# A helical minibinder against an ArsR-type protein

A cysteine at the head of a leucine-rich helix marks this site on an HTH arsR-type domain-containing protein from Streptomycetaceae. The structures and binding outcomes described here were all predicted by computer; none was measured.

Target sequence: MPTDHPRERGQALALAPILRAIADENRLLLIMLLGQRTRTVKELQEATGLSQPLVSHHLTNLRKQSLVTVTQSGRTHQYSLCCDTLAESVRLLLDLTTGEVAHASEPTENACDGG

Starting minibinder, 79 residues: SPSDRKLLERILKNTEEMIEKVSERAEKSPRLREALEQLKRLKEIVERELKNPTSELRLELIIAAYVLASIHVAHLMRA

The two are predicted to dock like this:
Amino acid sequence: MPTDHPRERGQALALAPILRAIADENRLLLIMLLGQRTRTVKELQEATGLSQPLVSHHLTNLRKQSLVTVTQSGRTHQYSLCCDTLAESVRLLLDLTTGEVAHASEPTENACDGG
Amino acid sequence: SPSDRKLLERILKNTEEMIEKVSERAEKSPRLREALEQLKRLKEIVERELKNPTSELRLELIIAAYVLASIHVAHLMRA
């Protein structure tokens, strides 16, 4: 529960899982590739050289943090970045670097449509 | 440090380039308008840090914000 620094504690709570998720070299590479376009697991394997179980493991981690979404396209699953989570993460980081209070006091409900 | 200054100058240049590219398209997209405002805010923070370096922690936060903003902009610009 927050006590002395409730805003900073809330920001840390929101950011820490995201920073841990992206701190892994392989997960960051996956995020960068998904920023270029949506991709399947096979396409991510080909681009990274990682095994399918390892790619799937990292994608599960990224999904748990709402950093990526998945949709079905025909017989395959397409992974994409979640724009709203990225925008929120950037906002929180900028707030931390300046120490300023966030301008938006209300969370948005706009989830990614998948992609 | 001299290497930190060079990194910040590179971040500033790349951020200014992203602002230019996003500005051309931001009128039509609320997400791009939000990204543009975040890029402008990042630019101001980097300019301030170049004038008055504060701490290594702040530098690391600036780098993280820049990396995520770059990925976000690249993603949005593909639409």

That cysteine, Cys83, led into a target helix presenting Leu86, Ala87, Val90, Leu93, Leu94 and Thr97. The binder's second and third helices lay against it, and the third also reached target Ile22, Ile31, Met32, Gly35 and Gln36. Each variant was made from the best design so far, and its mutations were carried forward only if it came out ahead.

## Along the third helix

The first variant combined binder Ala65 to Met, Leu68 to Tyr and Leu76 to Ile, and came out far behind in the prediction. Ala65 had rested against target Leu93 and Leu94, Leu68 against target Ile22 and Leu93, and Leu76 against target Cys83. The new binder could not be placed reliably. Larger side chains may have crowded the hydrophobic center, though no single mutation could be blamed.

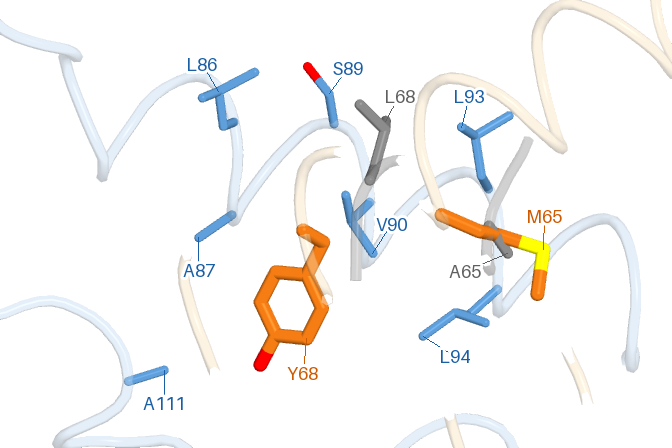
Leu68 to Tyr and Ala65 to Met, with old side chains gray, new ones orange, and target residues including Val90, Leu93 and Leu94 blue. In every panel, a dashed line is a polar contact in that particular model; the text goes by what most predictions agree on, which may be fewer bonds.

Changing binder Arg58 to Asn left the prediction about level. The arginine had lain against target Thr97 and hydrogen-bonded to its backbone, whereas the shorter asparagine only grazed target Leu96 and Thr97. Binder Leu68 also lost touch with target Leu93. These losses apparently cost little, and Arg58 stayed.

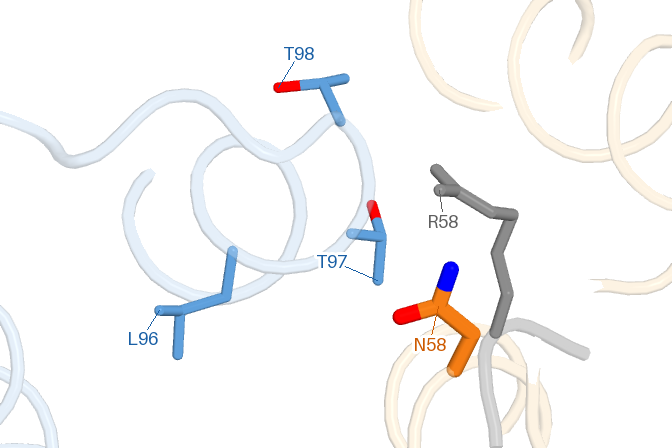
Arg58 to Asn beside target Leu96, Thr97 and Thr98.

At the helix's other end, binder Arg78 to Asn came out ahead and was kept. Both side chains hydrogen-bonded to the backbone of target Gln36, but only arginine leaned on target Gln36 and Arg37. A neutral amide may have helped by preserving the bond without setting one positive charge beside another.

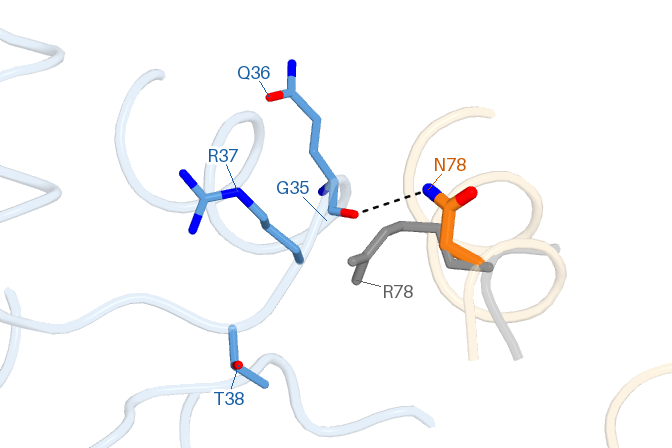
Arg78 to Asn near target Gly35, Gln36 and Arg37.

## Around target Leu94

With Arg41 to Tyr, Leu42 to Phe and Ala64 to Val, the binder fell far behind in the prediction. From the second helix, Arg41 had formed salt bridges with target Asp95 and Glu100 and hydrogen bonds to target Thr98 and the Leu94 backbone. Leu42 had touched target Leu94, and Ala64 target Leu93. No dependable complex emerged; the lost charge pairing and the added bulk were both plausible causes.

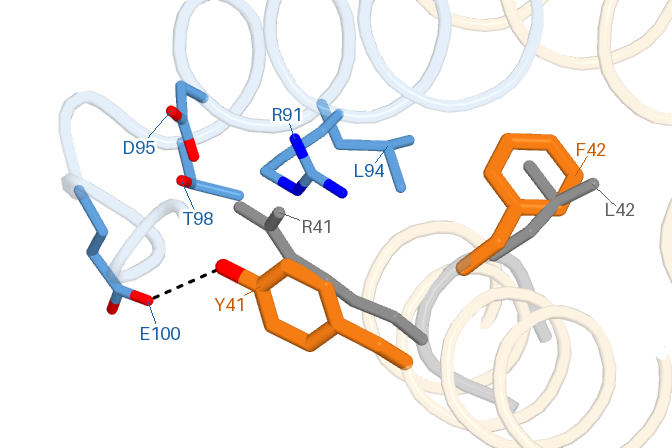
Arg41 to Tyr and Leu42 to Phe facing target Leu94, Asp95, Thr98 and Glu100.

Binder Gln38 to Glu, paired with Ala65 to Met, came out far behind. Gln38 had covered target Val90 and Leu94 while hydrogen-bonding to the backbone of target Ala87. Glutamate would bring charge to that greasy patch and lacks the amide's hydrogen-bond donor, while methionine might overfill the alanine's space. The variant had no trustworthy binding mode to distinguish these explanations.

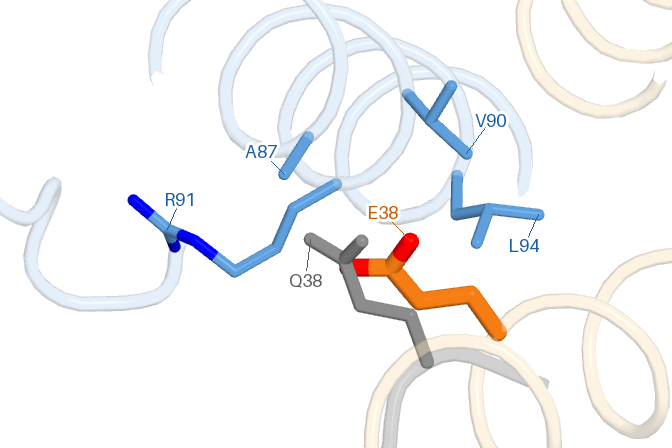
Gln38 to Glu beside target Ala87, Val90 and Leu94.

## Target Cys83 and the rim of the site

A variant carrying binder Leu39 to Ala and His72 to Asn finished about even and was not retained. Position 39 made no lasting target contact either way. The histidine ring had spanned target Cys83, Leu86 and Ala87, while asparagine reached only Leu86, a smaller footprint with no evident penalty in this combination.

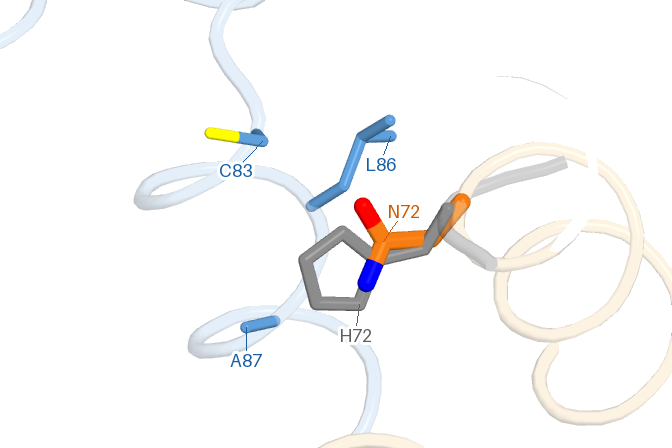
His72 to Asn against target Cys83, Leu86 and Ala87.

Binder Arg31 to Lys, early in the second helix, made little difference to the prediction. Lysine preserved both the contact with target Cys83 and the salt bridge to target Asp84, as one might expect of another long, positive side chain. Binder Arg41 lost its packing against target Asp95. The mutation was not adopted here.

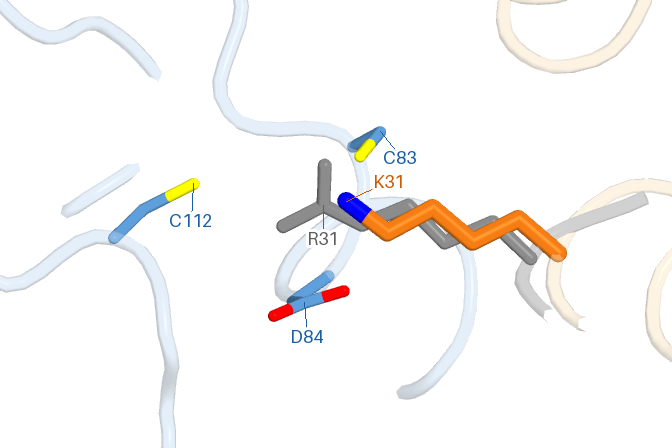
Arg31 to Lys near target Cys83 and Asp84.

The prediction stayed level for binder Arg48 to Tyr, late in the same helix. Neither side chain engaged the target consistently. Binder Leu61 slipped off target Thr97, and binder Ala65 off target Leu94, without apparent cost. Arg48 remained.

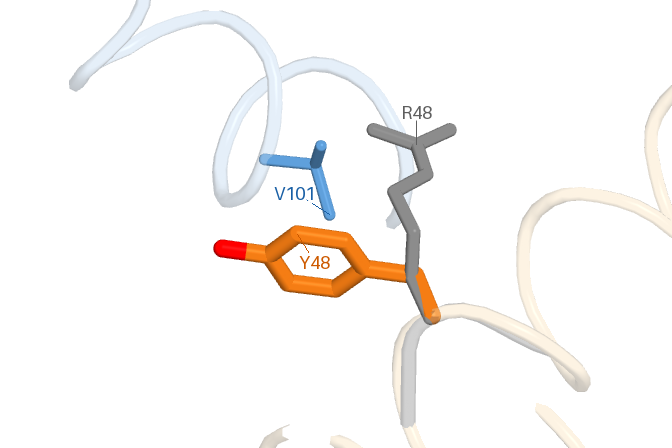
Arg48 to Tyr near target Val101, with the old binder superposed on the new pose.

Together, binder Glu34 to Met, Ala74 to Thr and His75 to Asn came out ahead, giving a new best design so far. Position 34 gave up a glancing contact with target Ala87, position 74 still just brushed target Gly35, and Asn75 sat against target Gly35 and Leu81 as the histidine had. Binder Ala65 lost contact with target Leu94. These small shifts did not explain the gain.

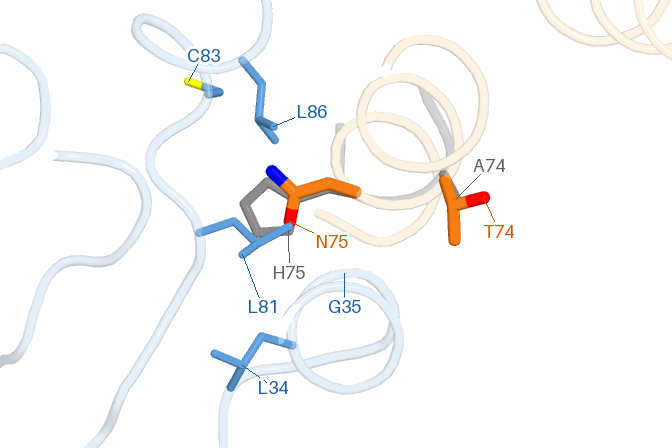
His75 to Asn and Ala74 to Thr beside target Gly35, Leu81 and Cys83.

On this new background, binder His72 to Asn alone came out behind. Asparagine held on to target Leu86 but gave up target Cys83 and Ala87, and although binder Ala65 regained target Leu94, that evidently did not compensate. The ring's wider reach seemed to matter here. The earlier tie could have reflected either the accompanying Leu39 mutation or the different neighbors, such as His75.

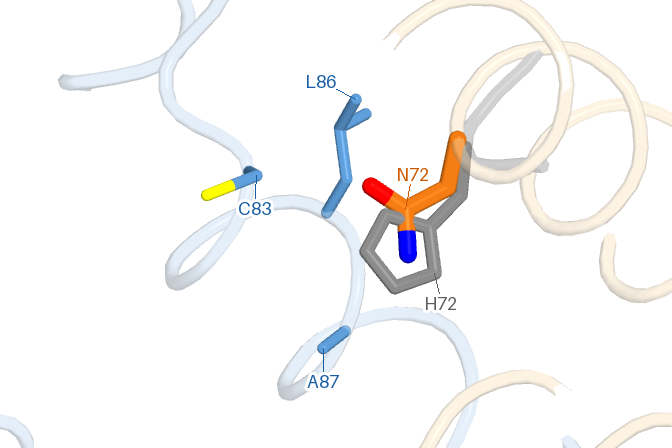
His72 to Asn with target Cys83, Leu86 and Ala87.

Combining binder Ile63 to Val with His72 to Asn put the design behind in the prediction. Neither residue at position 63 had a stable target partner, and the contact changes matched those of the previous variant, so losing the histidine was the likelier cause.

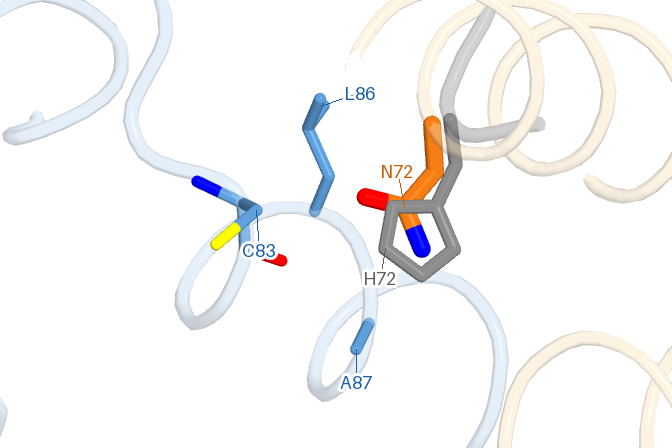
Target Cys83, Leu86 and Ala87 around the His72 to Asn mutation.

## The central patch and its flanks

The single binder mutation Leu68 to Asp came out far behind. Leucine had bridged target Ile22 and Leu93, which lie on separate helices; with aspartate, no convincing complex was modelled. Burying a short, charged side chain between hydrocarbons means stripping away its water with little in return, which probably explains the loss.

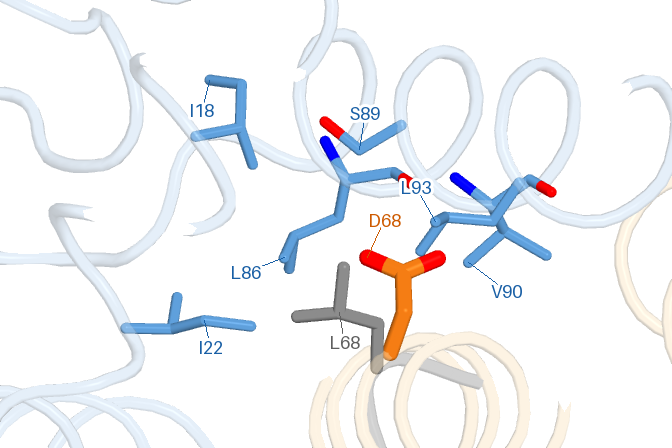
Leu68 to Asp, superposed on the earlier design's pose, among target Ile18, Ile22, Val90 and Leu93.

Binder Leu61 to Ser, Ala65 to Ile and Asn75 to Trp together landed far behind in the prediction. Serine kept target Thr97 but lost target Leu96. Isoleucine extended from target Leu93 to Leu94 and Thr97, and tryptophan spread beyond target Gly35 and Leu81 to Arg37, Thr38, Ser80 and Cys83, with a main-chain hydrogen bond to Gly35. Meanwhile, binder Leu42 and Ile45 came off target Leu94, and binder Arg41 lost its bond to that residue's backbone. The bulkier side chains may have won their contacts by levering the second helix away.

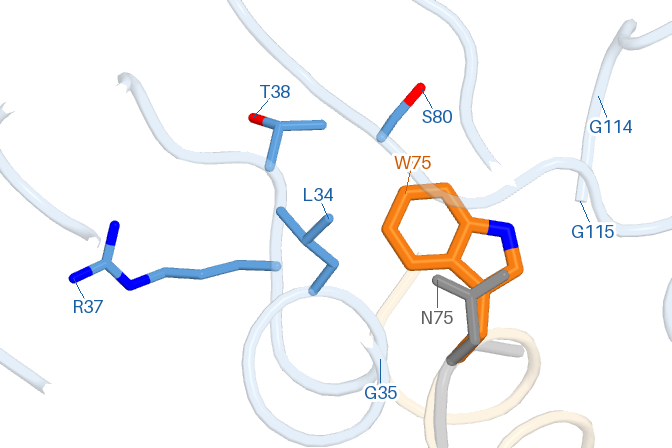
Asn75 to Trp near target Gly35, Arg37, Thr38 and Ser80.

The next variant reverted binder Met34 to Glu and changed the terminal Ala79 to Gln; it came out ahead, and both mutations were kept. Neither old residue had held a steady contact, whereas Glu34 skimmed target Ala87 and Gln79 skimmed target Cys83. Polar groups may suit these edge positions, but such faint contacts explained little. Met34 was evidently dispensable.

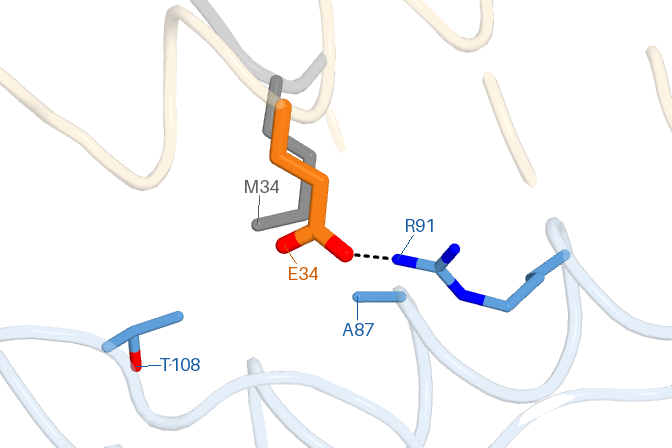
Met34 to Glu near target Ala87 and Arg91.

With Pro30 to Ala, Leu68 to Gln and Ala69 to Lys, the binder came out far behind. Pro30 had no regular target contact, but Leu68 had met target Ile22 and Leu93, and Ala69 had fitted against target Val90. The variant's placement was uncertain. An amide and a charge on that nonpolar surface were the likeliest trouble, consistent with the aspartate result.

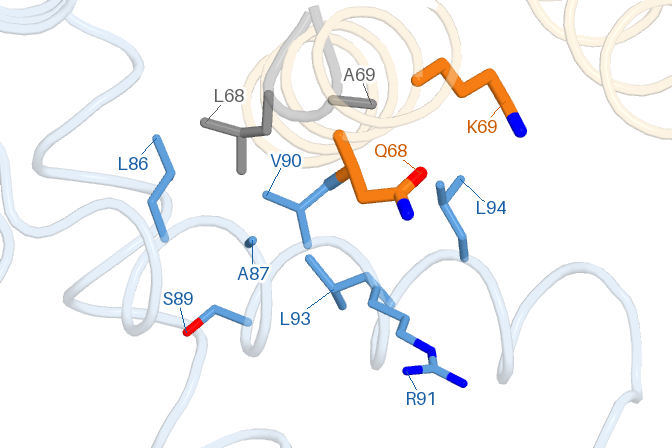
Leu68 to Gln and Ala69 to Lys facing target Leu86, Val90 and Leu93.

Binder Ser3 to Glu, Lys51 to Arg and His72 to Asn finished behind the best design so far. Positions 3 and 51 made no sustained target contact before or after. Asn72 again let go of target Cys83 and Ala87, which pointed once more to the missing ring.

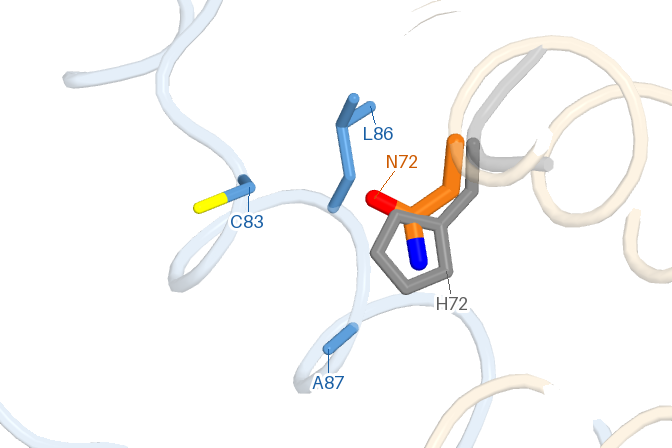
His72 to Asn alongside target Cys83, Leu86 and Ala87.

Binder Arg31 to Lys, Leu57 to Ala and Ala64 to Lys came out ahead in the prediction and were retained. Lys31 still touched target Cys83 but lacked the salt bridge to target Asp84, and position 57 stayed out of regular contact. Lys64 kept target Leu93 and added target Leu19, while binder Ile62 picked up target Thr97. Lysine can lay its hydrocarbon stem along leucines and leave its charge in water. Since Lys31 alone had been neutral, Lys64 was an attractive explanation, though it was never tested separately.

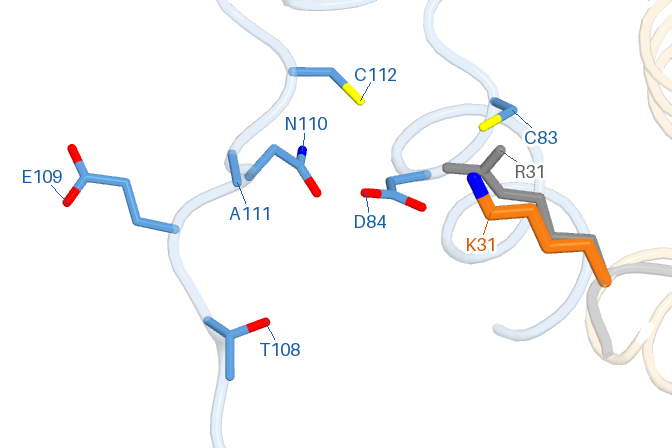
Arg31 to Lys with target residues including Cys83 and Asp84.

## The whole interface

That last variant was the best overall, far ahead of the start in the prediction. It differed from the starting binder at Lys31, Ala57, Lys64, Thr74, Asn75, Asn78 and Gln79.

Final sequence: SPSDRKLLERILKNTEEMIEKVSERAEKSPKLREALEQLKRLKEIVERELKNPTSEARLELIIKAYVLASIHVTNLMNQ

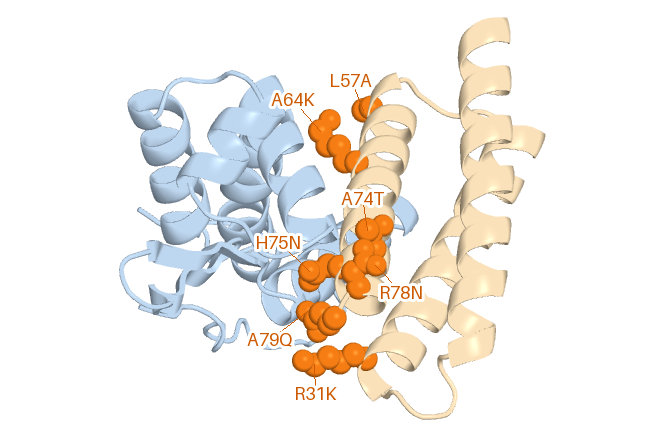
The final complex, with the target pale blue, the binder pale orange and side chains that differ from the start as orange spheres.

The predictions favor a closely fitted hydrophobic center, most clearly binder Leu68 between target Ile22 and Leu93. Binder Leu42, Ile45, Leu61 and Ile71 extend that surface. Alanine looks safest at binder positions 65 and 69, although larger residues there were tried only alongside other mutations.

Around the center, the predictions favor binder His72 across target Cys83, Leu86 and Ala87, and a neutral asparagine at 78 bonding to the backbone of target Gln36. On less direct evidence, they favor an amide at binder position 38 for the backbone of target Ala87, a positive charge at 41 for target Asp95 and Glu100, and a long, flexible side chain at 64 reaching target Leu19. They argue against putting charge or polarity in the central patch, and against bulk that adds local contacts at the expense of the second helix's hold on target Leu94.